Student: How does a small helical protein grip a surface that mixes greasy side chains, exposed glycine backbone and arginines?

Tutor: It has to bury nonpolar surface while finding partners for the polar groups it takes out of water. A structure prediction model supplies every structure and outcome here, so none is measured.

Student: The target is a lumazine-binding protein from Holophagaceae: MPRGESKYVGTIRGNLALSPGAGLALGPEDACRAIKRTVSAFTEAWYWGDEAALRATLHPDHLNRLLTLGDDKRPLGVQAALGAGIAPERRTASIRVLDLRPASASAVAELHGWVVHLHLAKASGAWRVVNALWETRPVQGA

The starting minibinder is: SIEDLVEWVVKAEEKEIADIFKSPDYKSVMKSSKAHKEFKSLLEEEQKDHPKSEVINFILFIQS

The predicted pose of the binder on its target:
């Protein structure tokens, strides 16, 4: 990654707003990468219907919530299984870290048919999902 | 069979969706492009007879 001369103009999404010429003590790209690993594990577990793997990415006191038109309160077990209904070739994920602090972060995962808004916390050296807010979104293409 | 799976979807309540998605029949259908297209086509026909089915409409939404 170039330094100094090359700004991350088109892709600055939380992790790059901190970078040029003066970094955090931890290096924002290292933290961003660790957060993306946690979110990727979360989305992978969701797509394969692996509830145990999904719970392993979560802080103990979190709740999943489906947010659509109207208030929709699906149990975690039902929401955790919905990704498995999607054909494997459509299981895409686009992950963005929106805000990064020393021990907390926010991220977004754009999935097939859903957007997941995430809050994460760093505890004992590991990033965990504290909060997941699920929103249905229109699917583009067949 | 695909027809048995479609019948299950038609009769299912929302709480059964997770069981459908975990079933071997559903997983097999989703791994075959031809089976997937047939399943979707049969559900689209059933949707005509069950236009207010939340389960049919949801599954077609995620297949779209």
């Amino acid at each position: 990654m170039p330094r100094g001369e090359s700004k991350y103009v088109g892709t600055i999404r939380g992790n790059l707003a901190l970078s040029p010429g003066a970094g955090l003590a931890l290096g924002p790209e290292d933290a961003c990468r660790a957060i993306k690993r946690t979110v990727s594990a979360f989305t992978e577990a969701w797509y394969w219907g692996d509830e145990a793997a999904l719970r392993a990415t979560l802080h103990p006191d979190h709740l999943n919530r489906l947010l659509t038109l109207g208030d929709d309160k699906r149990p975690l077990g039902v929401q955790a299984a919905l990704g498995a209904g999607i054909a494997p070739e459509r299981r895409t994920a686009s992950i963005r870290v929106l805000d990064l602090r020393p021990a907390s972060a926010s991220a977004v995962a754009e999935l097939h048919g859903w957007v997941v808004h995430l809050h994460l916390a760093k505890a004992s050296g590991a990033w965990r999902v504290v909060n997941a807010l699920w929103e249905t979104r229109p699917v583009q293409g067949a | 069979s695909i027809e048995d799976l479609v019948e299950w979807v038609v009769k299912a309540e929302e709480k059964e969706i997770a069981d459908i998605f975990k079933s071997p029949d559903y997983k097999s259908v989703m791994k075959s492009s031809k089976a997937h297209k047939e399943f979707k086509s049969l559900l689209e026909e059933e949707q005509k007879d069950h236009p207010k089915s939340e389960v049919i409409n949801f599954i077609l939404f995620i297949q779209s």

Where do they meet?

Tutor: The binder's Phe21, Tyr26, Ile62 and Gln63 gather around the target's Gly85. Its Phe58 lies against the target's Leu82 and Trp114, and its Phe61 against Gly113 and Thr136. Binder Glu14 pairs with target Arg74, and the binder's last residues hydrogen-bond to Arg90. The best design so far is always our parent sequence.

Student: Suppose K22Y/F61L is introduced. What happens to predicted binding?

Tutor: It is expected to weaken, with no reliable pose. Lys22 has no steady contact, but Phe61 covers the target's Gly113 and Thr136, which leucine may do less well.

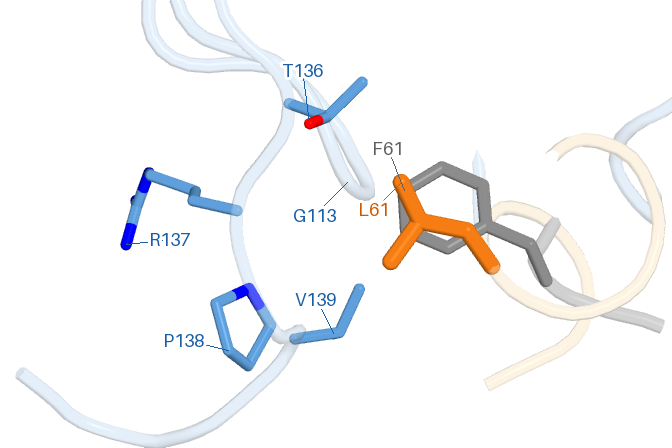
F61L near target Gly113 and Thr136, with the old side chain gray, the new one orange and target residues blue. In every panel, a dashed line is a polar contact in that particular model; the text counts only contacts that most of the models share.

Student: Is F21I/Q63I better, worse or a tie?

Tutor: Worse, by prediction, and the placement is uncertain. The design gives up Phe21's ring against the target's Leu82, Ala84 and Gly85, along with Gln63's amide, which bonds to the Gly85 backbone. Either loss could matter.

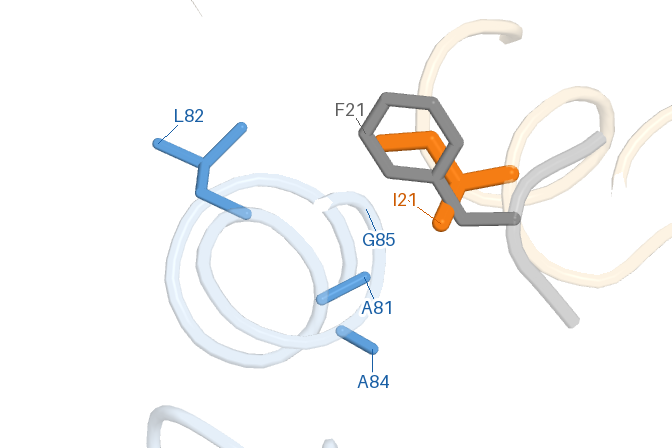
F21I beside target Leu82, Ala84 and Gly85.

Student: Is K22D/Y26H predicted to bind more weakly or more strongly than the parent sequence?

Tutor: More weakly, the model predicts, as no convincing complex forms. Tyr26 both rests on the target's Gly85 and bonds to its backbone. Histidine may fall short, though position 22 also reverses charge.

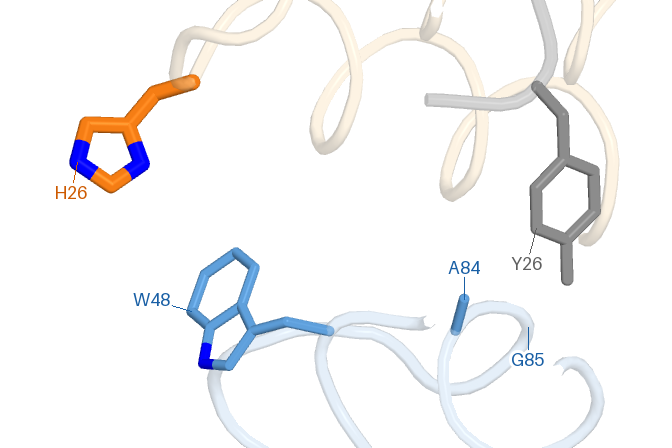
Y26H overlaid on the parent pose, near target Trp48 and Gly85.

Student: What happens with F58W/F61W?

Tutor: Predicted binding improves greatly, and this becomes the parent sequence. Trp58 keeps the target's Leu82 and Trp114 and adds Arg74. Trp61 keeps Gly113 and Thr136 and adds Trp114 and Arg137. The larger rings plausibly bury more surface, though their shares cannot be separated.

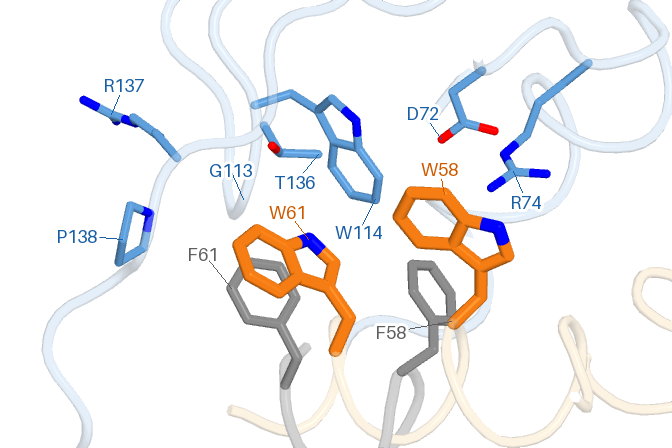
F58W and F61W with target Arg74, Gly113, Trp114, Thr136 and Arg137.

Student: How would you tag W61H/S64L?

Tutor: A predicted tie, so the parent sequence stays. His61 retains only the target's Trp114. Leu64 loses serine's backbone bond to the target's Arg90 and merely grazes that region. The contacts don't explain why these losses cost so little.

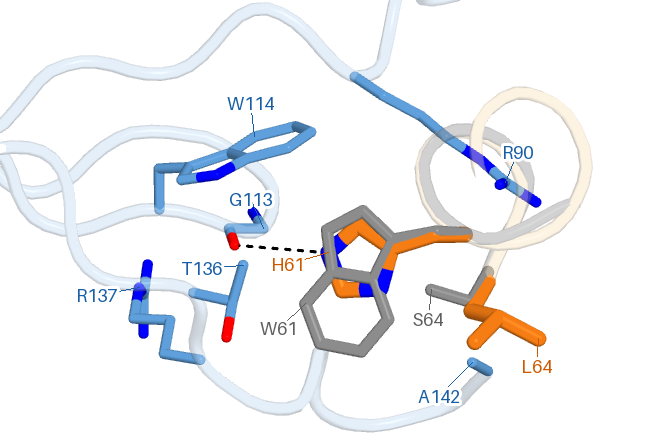
W61H and S64L near target Arg90 and Trp114, with the old binder overlaid on the new pose.

Student: Is E14M/A18V expected to be weaker or stronger?

Tutor: Much weaker, the model predicts, with no settled pose. In this parent sequence Glu14 leans on the target's Val78, and Ala18 just brushes Ala81. Losing an acid near the target's Arg74 may hurt, as may putting branched valine in a helix.

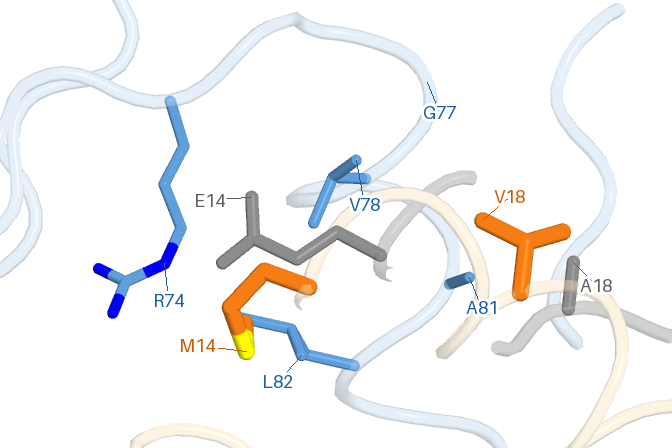
E14M and A18V near target Arg74, Val78 and Ala81.

Student: Suppose we introduce W58F/Q63M?

Tutor: Binding is expected to fall sharply, and the pose becomes unreliable. Position 58 returns to a smaller ring, which in the starting design does not pack against the target's Arg74. Methionine also removes the amide at 63, whose backbone bonds to the target's Arg90.

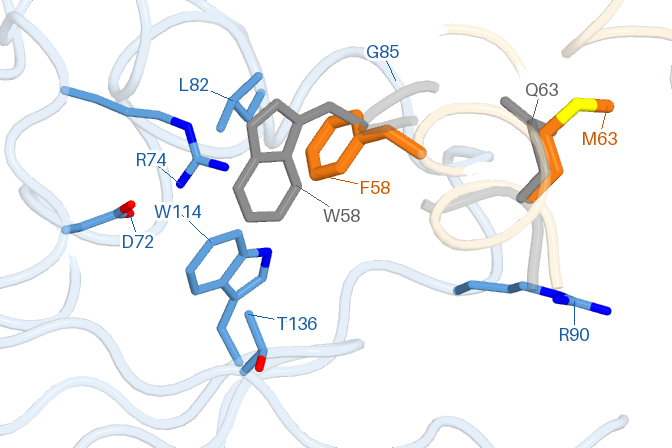
W58F and Q63M with target Arg74, Leu82, Arg90 and Trp114.

Student: Better, worse or a tie for W58Y/S64Q?

Tutor: Better in the prediction, making it the new parent sequence. Tyr58 gives up the target's Arg74 but still lies against Leu82 and Trp114, and now hydrogen-bonds to Trp114 and the Leu82 backbone. A hydroxyl on a ring seems suited to this greasy spot with polar edges. Gln64 may help too, keeping the bond to the target's Arg90 and adding Val139. Binder Ile17 also reaches Leu82, although some packing elsewhere is lost.

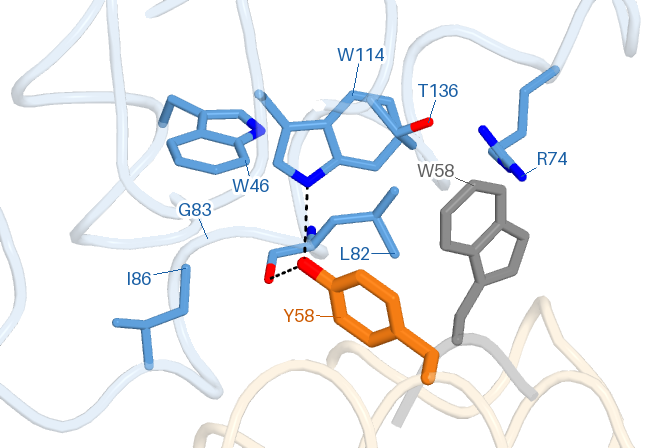
W58Y among target Arg74, Leu82 and Trp114.

Student: Would E14D/Y58H be expected to bind more weakly or more strongly?

Tutor: More weakly, as modelled. His58 keeps the packing and the bond to the target's Leu82 backbone, but not the bond to Trp114. The shorter Asp14 loses glutamate's salt bridge to the target's Arg74. Binder Glu54 pairs with that arginine instead, apparently without making up the difference.

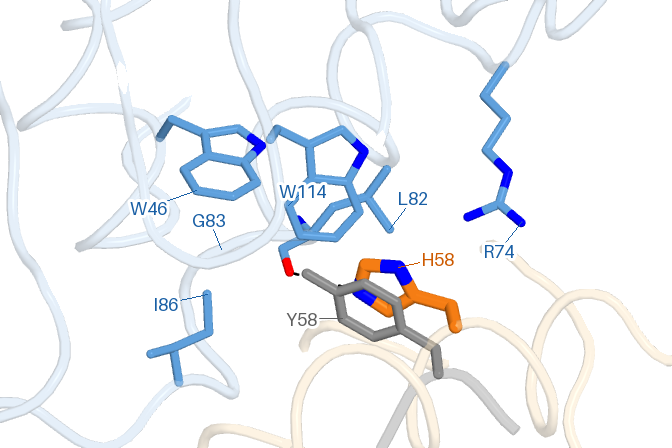
Y58H beside target Leu82 and Trp114.

Student: What does K15R/I62D do?

Tutor: It is predicted to weaken binding greatly, leaving no credible pose. Lys15 hardly meets the target, whereas Ile62 sits against the target's Gly85 and Ile86 and bonds through its backbone to His112. Burying a carboxylate there is the likelier problem.

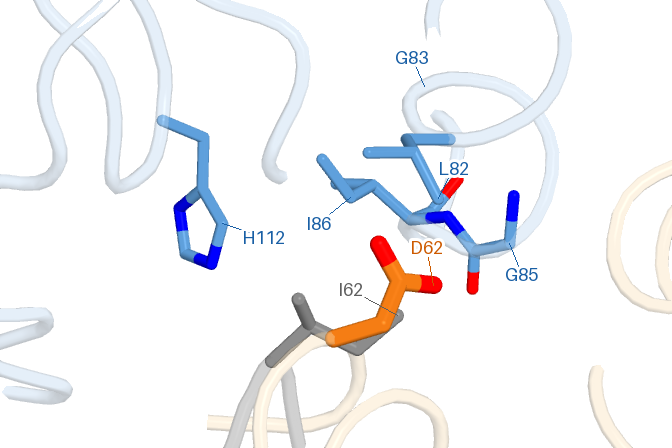
I62D overlaid on the parent pose, near target Gly85, Ile86 and His112.

Student: Which tag fits Y58M/Q64W?

Tutor: Far worse, as modelled. Met58 touches the target's Arg74 and Leu82 but loses Trp114 and tyrosine's hydrogen bonds. Trp64 drops the bond to the target's Arg90 and only skims Val139, so its bulk seems to buy little.

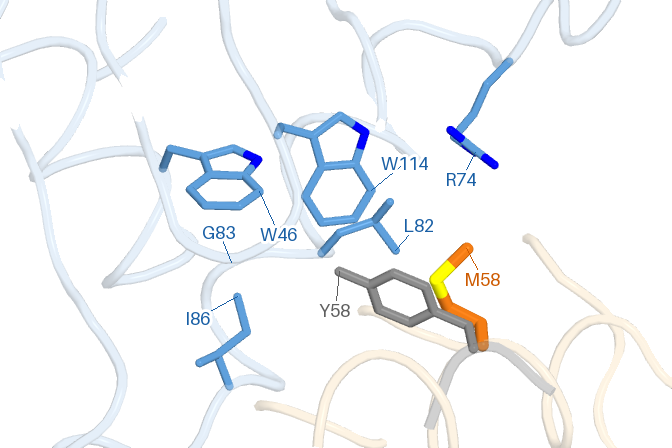
Y58M near target Arg74, Leu82 and Trp114.

Student: And is F21Y/I62V modelled as weaker or stronger?

Tutor: Much weaker, by prediction, with no dependable placement. Both mutations look mild. However, tyrosine brings a hydroxyl to where Phe21 meets the target's Leu82, Ala84 and Gly85, and valine trims a side chain resting on Gly85 and Ile86. At least one fit may be exacting.

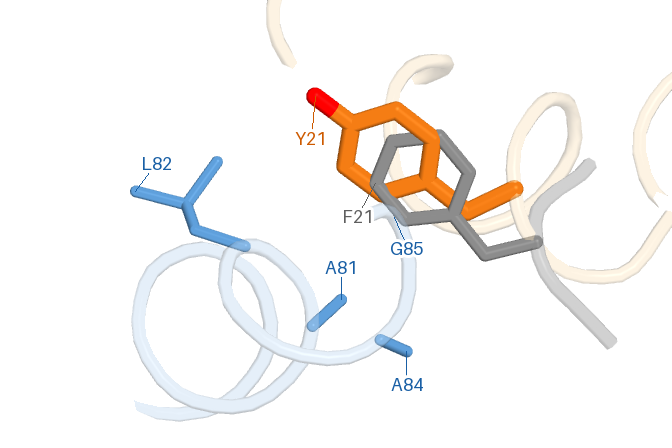
F21Y beside target Leu82, Ala84 and Gly85.

Student: Suppose W61D/I62Y is introduced?

Tutor: Predicted binding drops steeply, and the model cannot place the binder with confidence. Aspartate removes the ring covering the target's Gly113, Trp114, Thr136 and Val139, while tyrosine may overfill isoleucine's space beside Ile86.

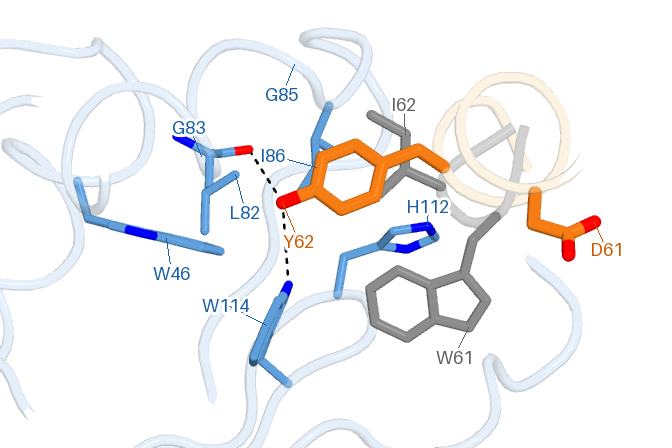
W61D and I62Y with target Ile86, His112 and Trp114.

Student: Is M30W/Q64N better, worse or a tie?

Tutor: Far worse in the model, without a trustworthy pose. Met30 only brushes the target's Gly85, and tryptophan might crowd that spot or disturb the binder's fold. Asparagine may be too short to reach the target's Val139 as Gln64 does.

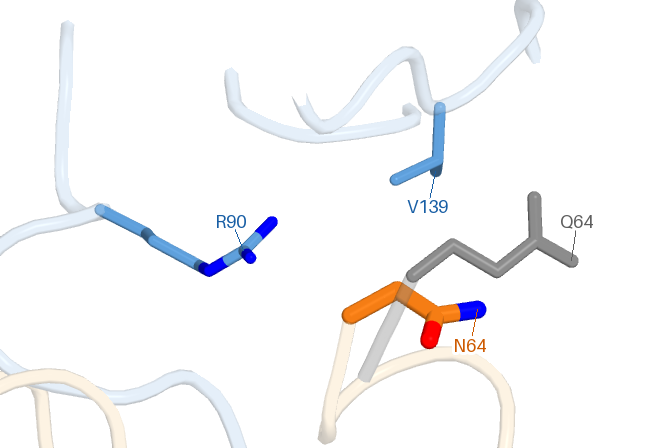
Q64N overlaid on the parent pose, near target Arg90 and Val139.

Student: Is E16D/Q63N predicted to bind more weakly or more strongly?

Tutor: More strongly, by prediction, and it becomes the parent sequence. Gln63 by now only grazes the target's Gly85 and Arg90. The shorter Asn63 bonds to the Gly85 and Ala87 backbones, and through its own backbone to Arg90. Binder Met30 also gains the target's Ala87, while Trp61 loses Trp114 and Ile62 trades Gly85 for packing on His112. Position 16 has no steady contact either way, so Asn63 is the probable, though unproven, cause.

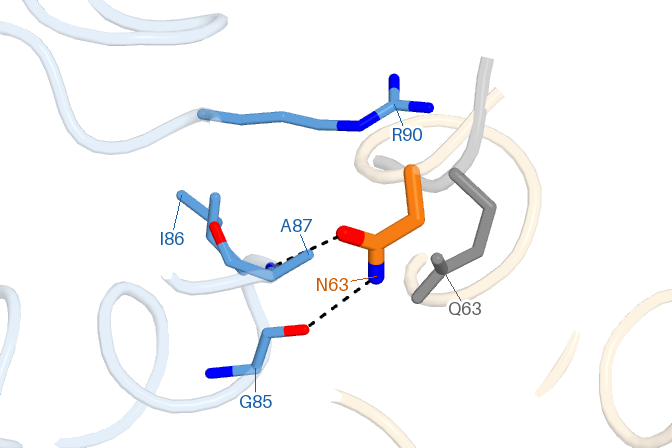
Q63N with target Gly85, Ala87 and Arg90.

Student: What happens with A18T/M30L?

Tutor: Binding is expected to weaken. Thr18 skims the target's Ala81 as alanine does, and Leu30 keeps methionine's contact with Ala87, so the mutated sites explain little. A small shift may be responsible, since Asn63 loses its backbone bond to the target's Arg90.

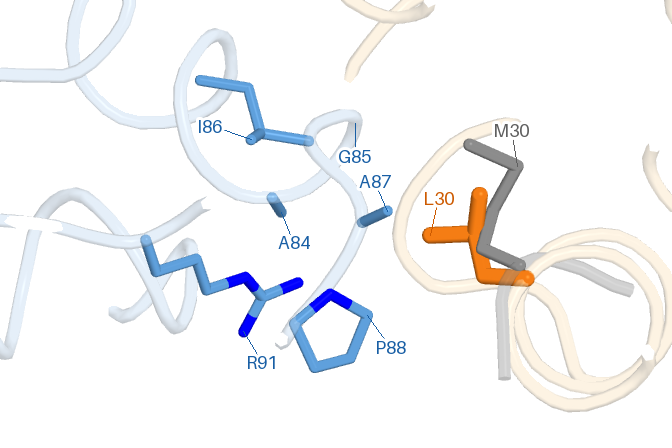
M30L near target Gly85 and Ala87.

Student: How would you tag K22L/Y58Q?

Tutor: Far worse, by prediction. Gln58 bonds to the target's Arg74 and still touches Leu82, but loses Trp114 and the Leu82 backbone bond. Glu14's salt bridge also disappears, and Leu22, like lysine, makes only glancing contact. A flexible amide seems a poor substitute for tyrosine.

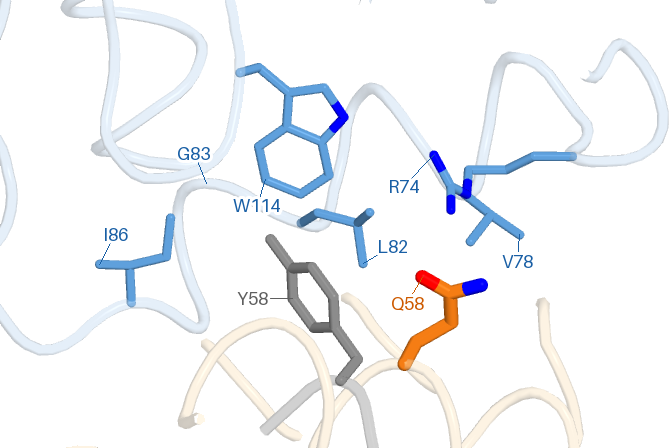
Y58Q near target Arg74, Leu82 and Trp114.

Student: Is Y58F/N63D expected to be weaker or stronger?

Tutor: Much weaker, the model predicts, and no clear pose emerges. Both shapes are nearly preserved, but phenylalanine lacks the hydroxyl for bonding to the target's Leu82 and Trp114. Aspartate, unlike asparagine, cannot donate side-chain hydrogen bonds to the target's backbone at Gly85 and Ala87.

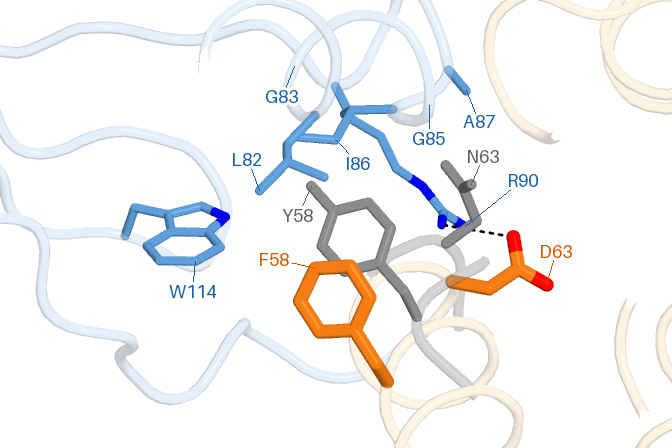
Y58F and N63D with target Leu82, Gly85, Ala87 and Trp114.

Student: Suppose we introduce F21K/K22L?

Tutor: Predicted binding falls greatly, with the binder's position left uncertain. Lys22 only skirts the target's Gly49, so the likelier cause is replacing Phe21 with a charged chain against the target's nonpolar Leu82 and Ala84.

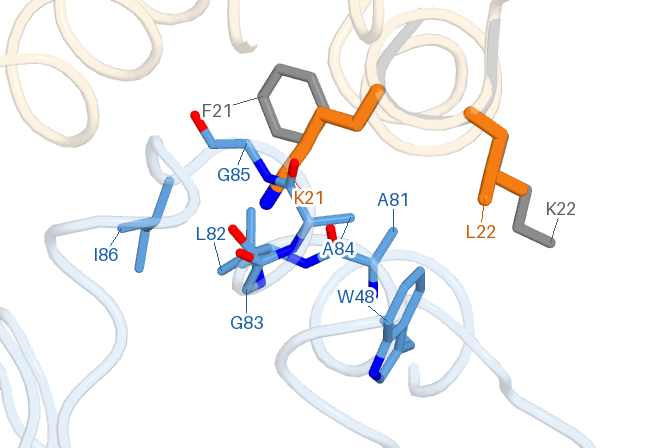
F21K and K22L overlaid on the parent pose, near target Trp48, Leu82 and Ala84.

Student: Which design comes out best overall?

Tutor: The one carrying E16D/F58Y/F61W/Q63N/S64Q. It is predicted to bind far better than the start, with a confidently modelled interface.

Its sequence is: SIEDLVEWVVKAEEKDIADIFKSPDYKSVMKSSKAHKEFKSLLEEEQKDHPKSEVINYILWINQ

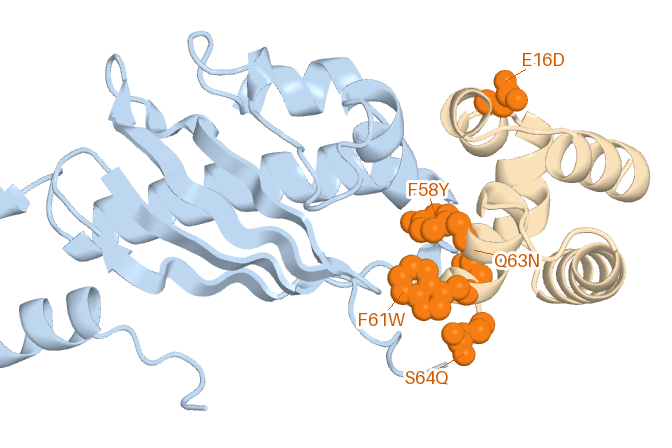
The final complex, with the target pale blue, the binder pale orange and side chains that differ from the start as orange spheres.

Student: So what does this target want from a binder?

Tutor: The predictions favor nonpolar cover combined with precise hydrogen bonds to the target's backbone. At binder position 58 they favor tyrosine, which both packs against and bonds to the target's Leu82 and Trp114. At 63 they favor asparagine, bonding to the target's Gly85 and Ala87. Position 61 suits a ring over the target's Gly113 and Thr136, with tryptophan in the best design and histidine tolerated in one pairing.

Around these, they favor keeping the binder's Phe21 and Tyr26 at the target's Gly85, Ile17 at Leu82, Met30 at Ala87, Ile62 at Ile86 and His112, Glu14 at Arg74, and Gln64 at Arg90 and Val139. They disfavor charges at 21 and 61 to 63, loss of the ring at 58, and even modest changes around 21 and 62. Because the mutations come in pairs, each single-position preference remains an inference.